# A minibinder against an SMI1/KNR4 family protein

The surface we are looking at has a hydrophobic middle, built from phenylalanine, isoleucine and methionine, with a run of acidic side chains beside it. Nearby, a lysine, more phenylalanine and a short stretch of loop complete the site. It belongs to our target, an SMI1/KNR4 family protein from Gammaproteobacteria, and a 74-residue minibinder covers it with its second and fourth helices.

Here is the target: MLLELTEIESKLHEKFSIFEGDMDDLTMKKGGFSIDEVGTLEKRLNITLHDKFKKFVLNYNLNNFSLGSFMFGNGGSYLDKLFELNSKNDLIQWWGEGERPKNLLLVTYNDPYSVLLEVDSGRIYAITDESDLNNIKPISFDFCFFFRGVGTSFLNKIDATDVEKLVGSEDKFFWSCL

And here is the starting binder: SVLKAEAELGGSPYMIRMLARLRYVVEIFMRRTGHEAEADRAYRELLERLKAEGITSVDKAGQVLYDVAVPYAN

All the structures and outcomes that follow come from computation and interface scoring, with nothing measured at the bench.

On the binder's helix 2, Arg21 forms a salt bridge with the target's Asp25, and Arg32 does the same with its Glu20 and Asp22. The binder's Val25 and Phe29, joined by Leu65 and Ala69 from helix 4, gather around the target's Phe19. Each candidate makes one replacement in the best design so far, which we will call the incumbent, and is judged against it.

## Helix 4 and the target's Phe154

We begin with Q63E. The binder's Gln63 lies against the target's Lys15, Phe154 and Leu155, and it hydrogen-bonds to the backbone of Phe154.

This candidate ranks lower. The prediction cannot place it reliably, so we have no new contacts to interpret. Glutamate has glutamine's shape but lacks its hydrogen-bond donor, and it may be unable to keep that link to the backbone.

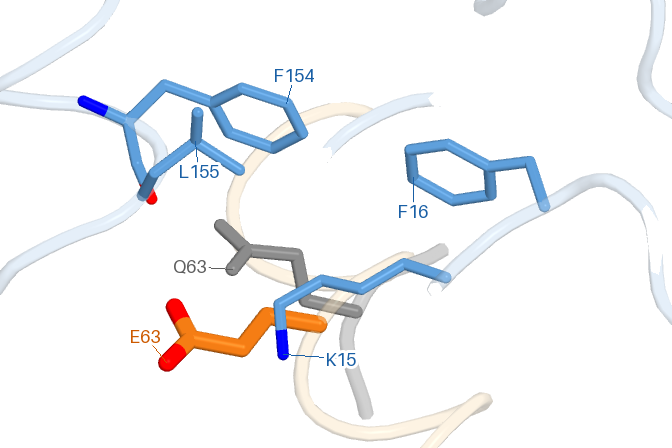
Q63E beside the target's Lys15, Phe16, Phe154 and Leu155, with the old side chain in gray, the new one in orange and target residues in blue. These views use one predicted model apiece and draw its polar contacts as dashes; only those that persist from model to model count as bonds in the text.

Now take D59A, one helical turn away. The binder's Asp59 hydrogen-bonds to the backbone of the target's Gly68 and Ser69 and to the Ser69 side chain, and it also rests against Phe154.

The alanine version comes out far ahead in the prediction and becomes the incumbent. Ala59 gives up the hydrogen bonds and simply touches Gly68 and Phe154. Stripping water from a carboxylate is expensive, and a likely reading is that those bonds do not repay the cost.

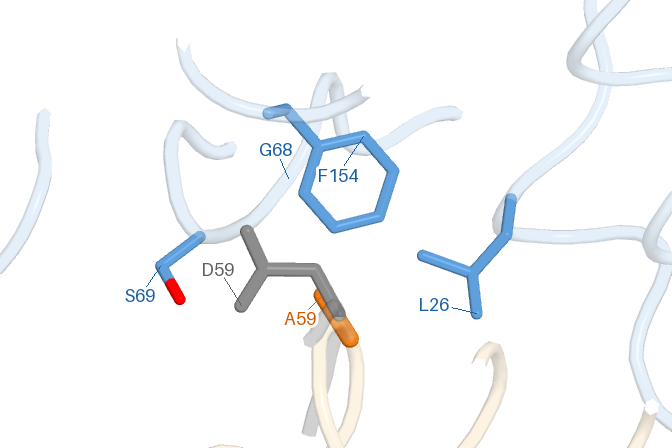
D59A with the target's Leu26, Gly68, Ser69 and Phe154.

With A59E, the methyl group touching the target's Gly68 and Phe154 becomes a long acidic side chain.

The result is inferior by the score. Glu59 reaches the target's Leu26, Ser69 and Phe154 and hydrogen-bonds to Ser66 and Ser69, while the binder's Gln63 picks up contact with the target's Lys15. Notice that added contacts need not improve a design: burying the charge, or fitting in the extra bulk, probably costs more than they return.

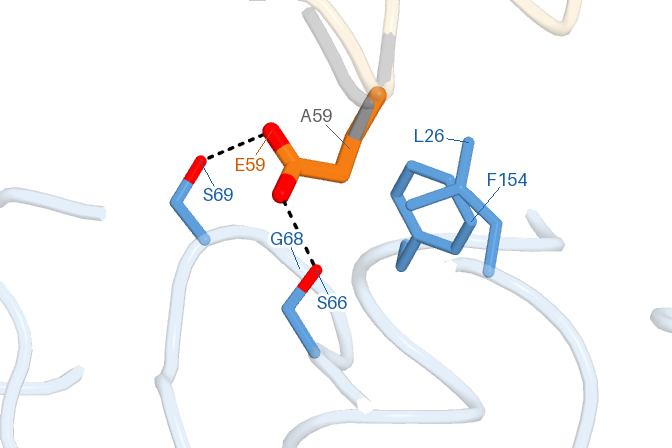
A59E with the target's Leu26, Ser66, Gly68, Ser69 and Phe154.

A59L exchanges that same alanine, next to the target's Gly68 and Phe154, for a larger hydrocarbon.

This replacement is predicted to be harmful, so Ala59 stays. Leucine keeps alanine's partners and adds the target's Leu12, Phe16 and Leu155. Elsewhere, the binder's Val58 and Leu65 gain contact with the target's Leu26 and Met23, respectively. But the binder's Gln63 loses both its packing and its hydrogen bond with Phe154, and its Arg21 loses the bond to the target's Asp22 backbone. The bulk seems to shift how the binder sits, which suggests that size matters here even without charge.

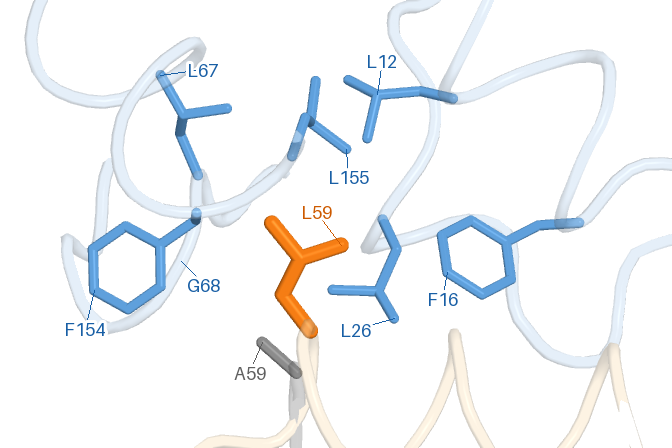
A59L among the target's Leu12, Phe16, Leu26, Gly68, Phe154 and Leu155.

We now apply Q63E to the design carrying Ala59. In this incumbent, Gln63 leans on the target's Phe154 and hydrogen-bonds to its backbone.

The candidate falls far behind in the prediction. Glu63 forms a salt bridge with the target's Lys15 but no longer engages Phe154. Apparently, pairing with a flexible lysine is a poor substitute for that contact.

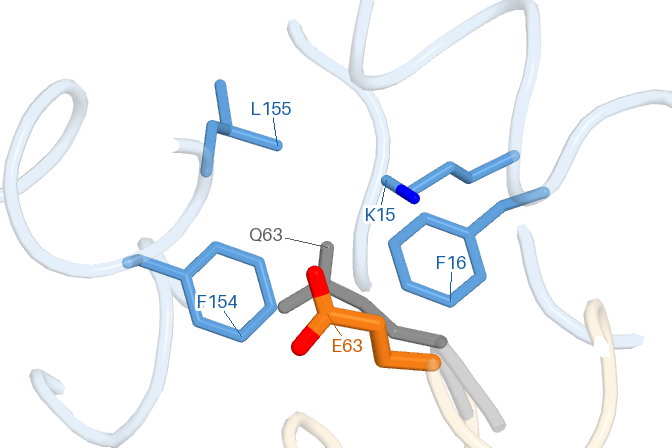
Q63E with the target's Lys15, Phe16, Phe154 and Leu155.

## Helix 2 and the acidic edge

Let us cross to the other helix for I28S. The binder's Ile28 only grazes the target's Asp22.

Serine ranks higher, and we carry it forward along with Ala59. Ser28 hydrogen-bonds to Asp22, the binder's Tyr24 now meets that same aspartate, and its Tyr66 gains contact with the target's Glu14. A small hydroxyl group is plausibly a better neighbour for a carboxylate than a branched hydrocarbon, which offers the charge nothing.

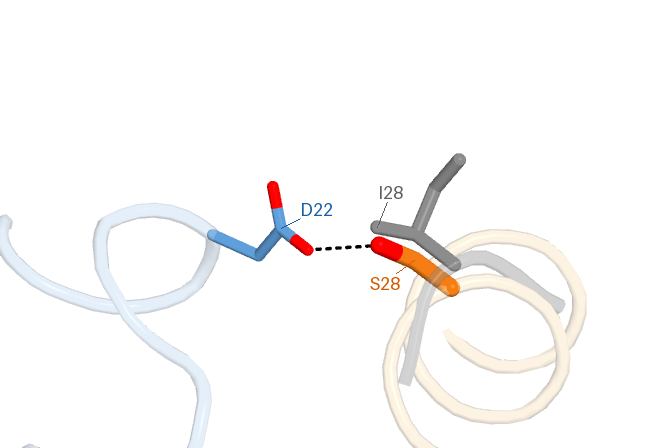
I28S opposite the target's Asp22.

## The target's loop at Gly68 and Ser69

Here is A59E with Ser28 in place. The binder's Ala59 still sits against the target's Gly68 and Phe154.

By the score, this candidate is far inferior. The glutamate contacts the target's Leu26, Gly68, Ser69 and Phe154 and hydrogen-bonds to Ser69. In both backgrounds, then, glutamate finds a polar partner and still loses to alanine, as we would expect of a cramped spot with little access to water.

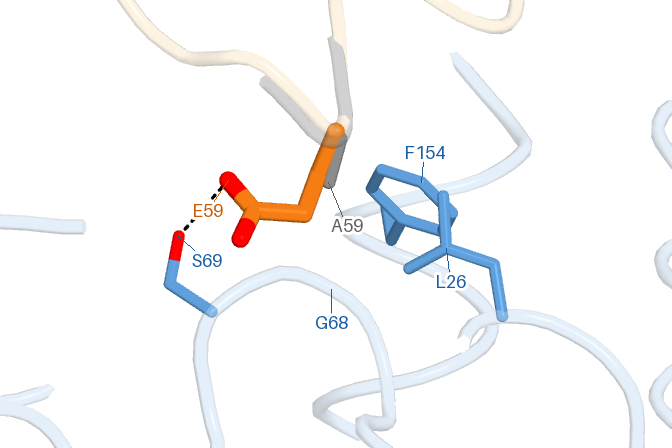
A59E near the target's Leu26, Gly68, Ser69 and Phe154.

## Around the target's Ile18 and Phe19

Consider Y66H. The binder's Tyr66 lies across the target's Glu14, Lys15 and Ile18, and histidine offers a smaller, more polar ring.

The replacement is predicted to be harmless, ranking about level with the incumbent, which keeps its tyrosine. His66 holds on to Lys15 and Ile18 but loses Glu14. This suggests that a ring over the lysine and isoleucine does most of the work.

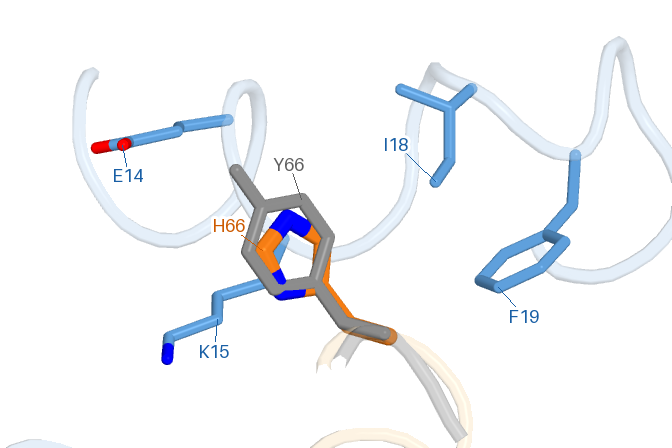
Y66H with the target's Glu14, Lys15, Ile18 and Phe19.

Y66D takes the same tyrosine off the target's Glu14, Lys15 and Ile18 and puts a short acid in its place.

This one ranks far lower, and no dependable bound arrangement emerges. Although Lys15 might attract an aspartate, the side chain has no ring with which to cover Ile18, and the acidic Glu14 may repel it.

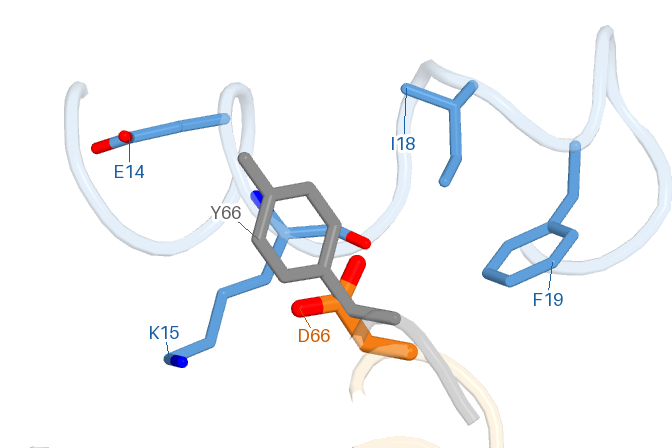
Y66D with the target's Glu14, Lys15, Ile18 and Phe19.

On helix 2, F29I trades an aromatic side chain for an aliphatic one. The binder's Phe29 rests on the target's Ile18 and Phe19.

The prediction puts this candidate far behind and leaves its position on the target uncertain. Isoleucine is hydrophobic too, but it probably lacks the reach and the flat face needed to cover that patch.

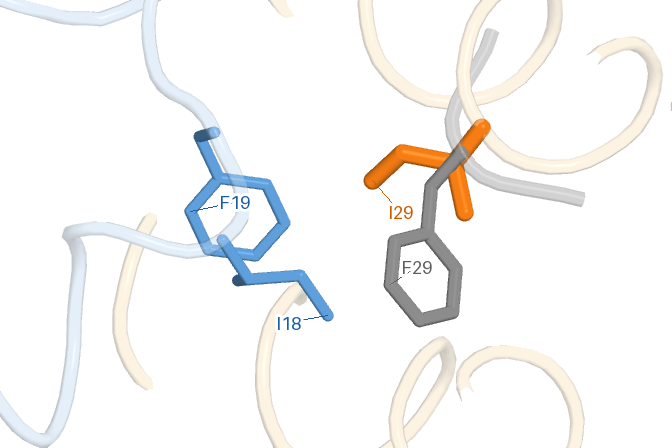
F29I beside the target's Ile18 and Phe19.

L65I swaps one isomer for another. The binder's Leu65 touches the target's Phe19, and isoleucine moves the side chain's branch closer to the backbone.

The change is predicted to be very harmful. Ile65 still touches Phe19, while the binder's Tyr66 loses the target's Glu14, a contact the histidine candidate does well enough without. So the contacts do not explain a drop this large. An awkward fit of the branch within the helix is one possibility.

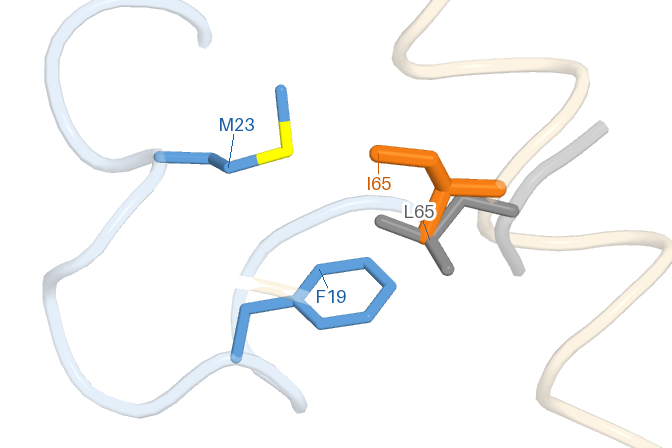
L65I beside the target's Phe19 and Met23.

Next comes A69Q. The binder's Ala69 also sits against the target's Phe19, and glutamine is both longer and more polar.

It ranks far below the incumbent, without a trustworthy model of the complex. We can only infer that the helix passes too close to Phe19 to accommodate glutamine.

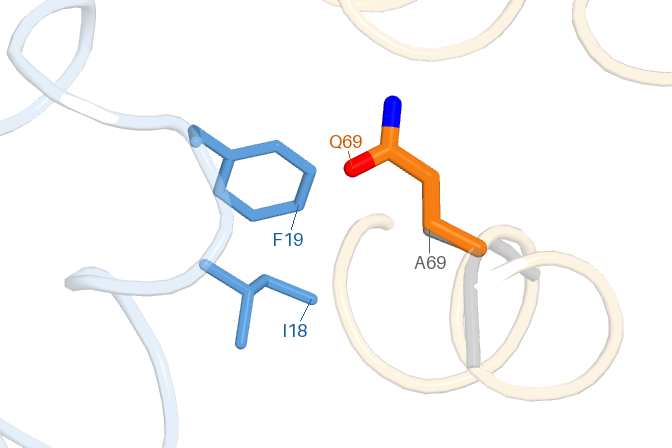
A69Q laid onto the earlier design's pose, with the target's Ile18 and Phe19.

## Helix 4 along the target's Lys15

Now look at Q63L. The binder's Gln63 touches the target's Phe154 and hydrogen-bonds to its backbone, and leucine is a nonpolar side chain of similar size.

Leucine is superior by the score and joins Ser28 and Ala59 in the incumbent. Leu63 nestles against the target's Lys15, Phe16 and Phe154. The binder's Lys60 now supplies a hydrogen bond to the Phe154 backbone, although its Arg32 loses one to the backbone of the target's Ile18. The aromatic rings and the lysine's hydrocarbon stem probably suit a hydrophobic partner, particularly when a neighbour can satisfy the backbone.

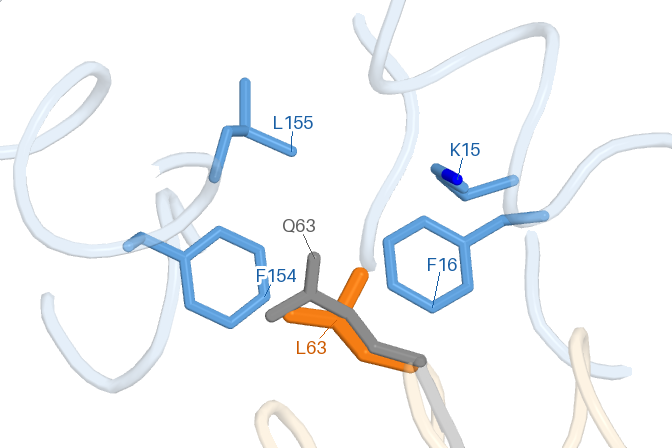
Q63L with the target's Lys15, Phe16, Phe154 and Leu155.

With Leu63 in place, we return to Y66D. The binder's Tyr66 still spans the target's Glu14, Lys15 and Ile18.

Aspartate again comes out far behind, and again the prediction cannot settle how the binder sits. The new packing one turn away apparently cannot make up for exchanging a ring for a short, charged group.

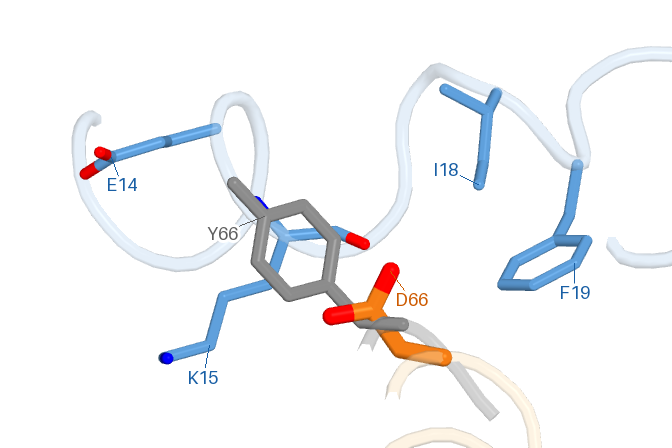
Y66D near the target's Glu14, Lys15, Ile18 and Phe19.

L63A shortens the binder's Leu63, which contacts the target's Lys15, Phe16 and Phe154, to a methyl group.

This candidate ranks far lower, and leucine stays. Ala63 hardly reaches those residues. The binder's Lys60 also loses its packing and hydrogen bond with Phe154, though its Arg32 regains the bond to the target's Ile18 backbone. Being nonpolar seems insufficient at this position unless the side chain also fills the space.

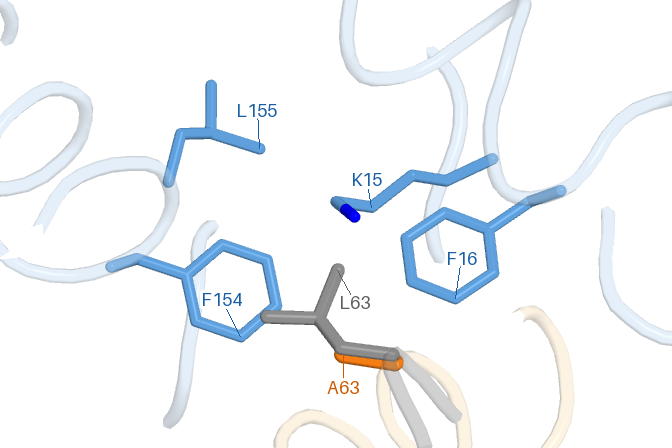
L63A with the target's Lys15, Phe16, Phe154 and Leu155.

## The whole interface

The best design overall carries I28S, D59A and Q63L. It ranks far higher than the starting binder, and its interface is predicted with confidence.

Here is its sequence: SVLKAEAELGGSPYMIRMLARLRYVVESFMRRTGHEAEADRAYRELLERLKAEGITSVAKAGLVLYDVAVPYAN

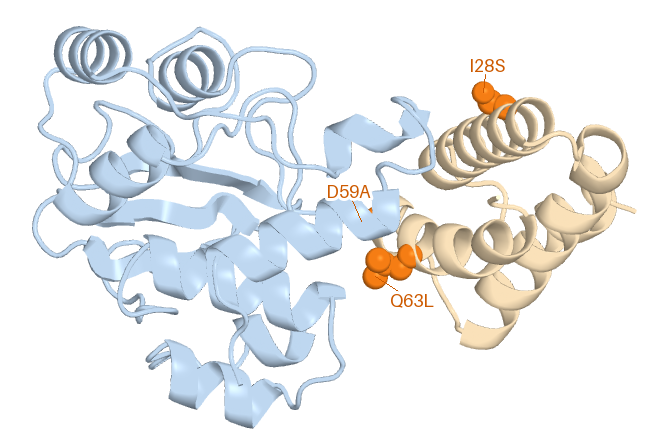
The final complex, with the target in pale blue, the binder in pale orange and the side chains that differ from the start as orange spheres.

So what does this target want from a binder? The predictions favor a closely fitted hydrophobic centre over the target's Ile18 and Phe19, made from the binder's Phe29, Leu65 and Ala69. Shape appears to matter here, since isoleucine at 29 or 65 and glutamine at 69 all rank far lower. At binder position 66 they favor a ring, either tyrosine or histidine.

Around the target's Phe154, neighbouring turns of the binder's helix have different preferences: a small alanine at 59 and a space-filling leucine at 63. Putting either residue in the other's place is predicted to be harmful.

Along the acidic edge, the predictions favor a small hydrogen-bond donor, serine, at binder position 28. The binder's Arg21 and Arg32 provide modelled salt bridges and its Tyr24 and Val25 add packing, although no candidate tests those positions.

Above all, the predictions argue against acids at binder positions 59, 63 and 66. Even where a carboxylate finds a hydrogen bond or a salt bridge, an uncharged side chain that fits the space comes out ahead.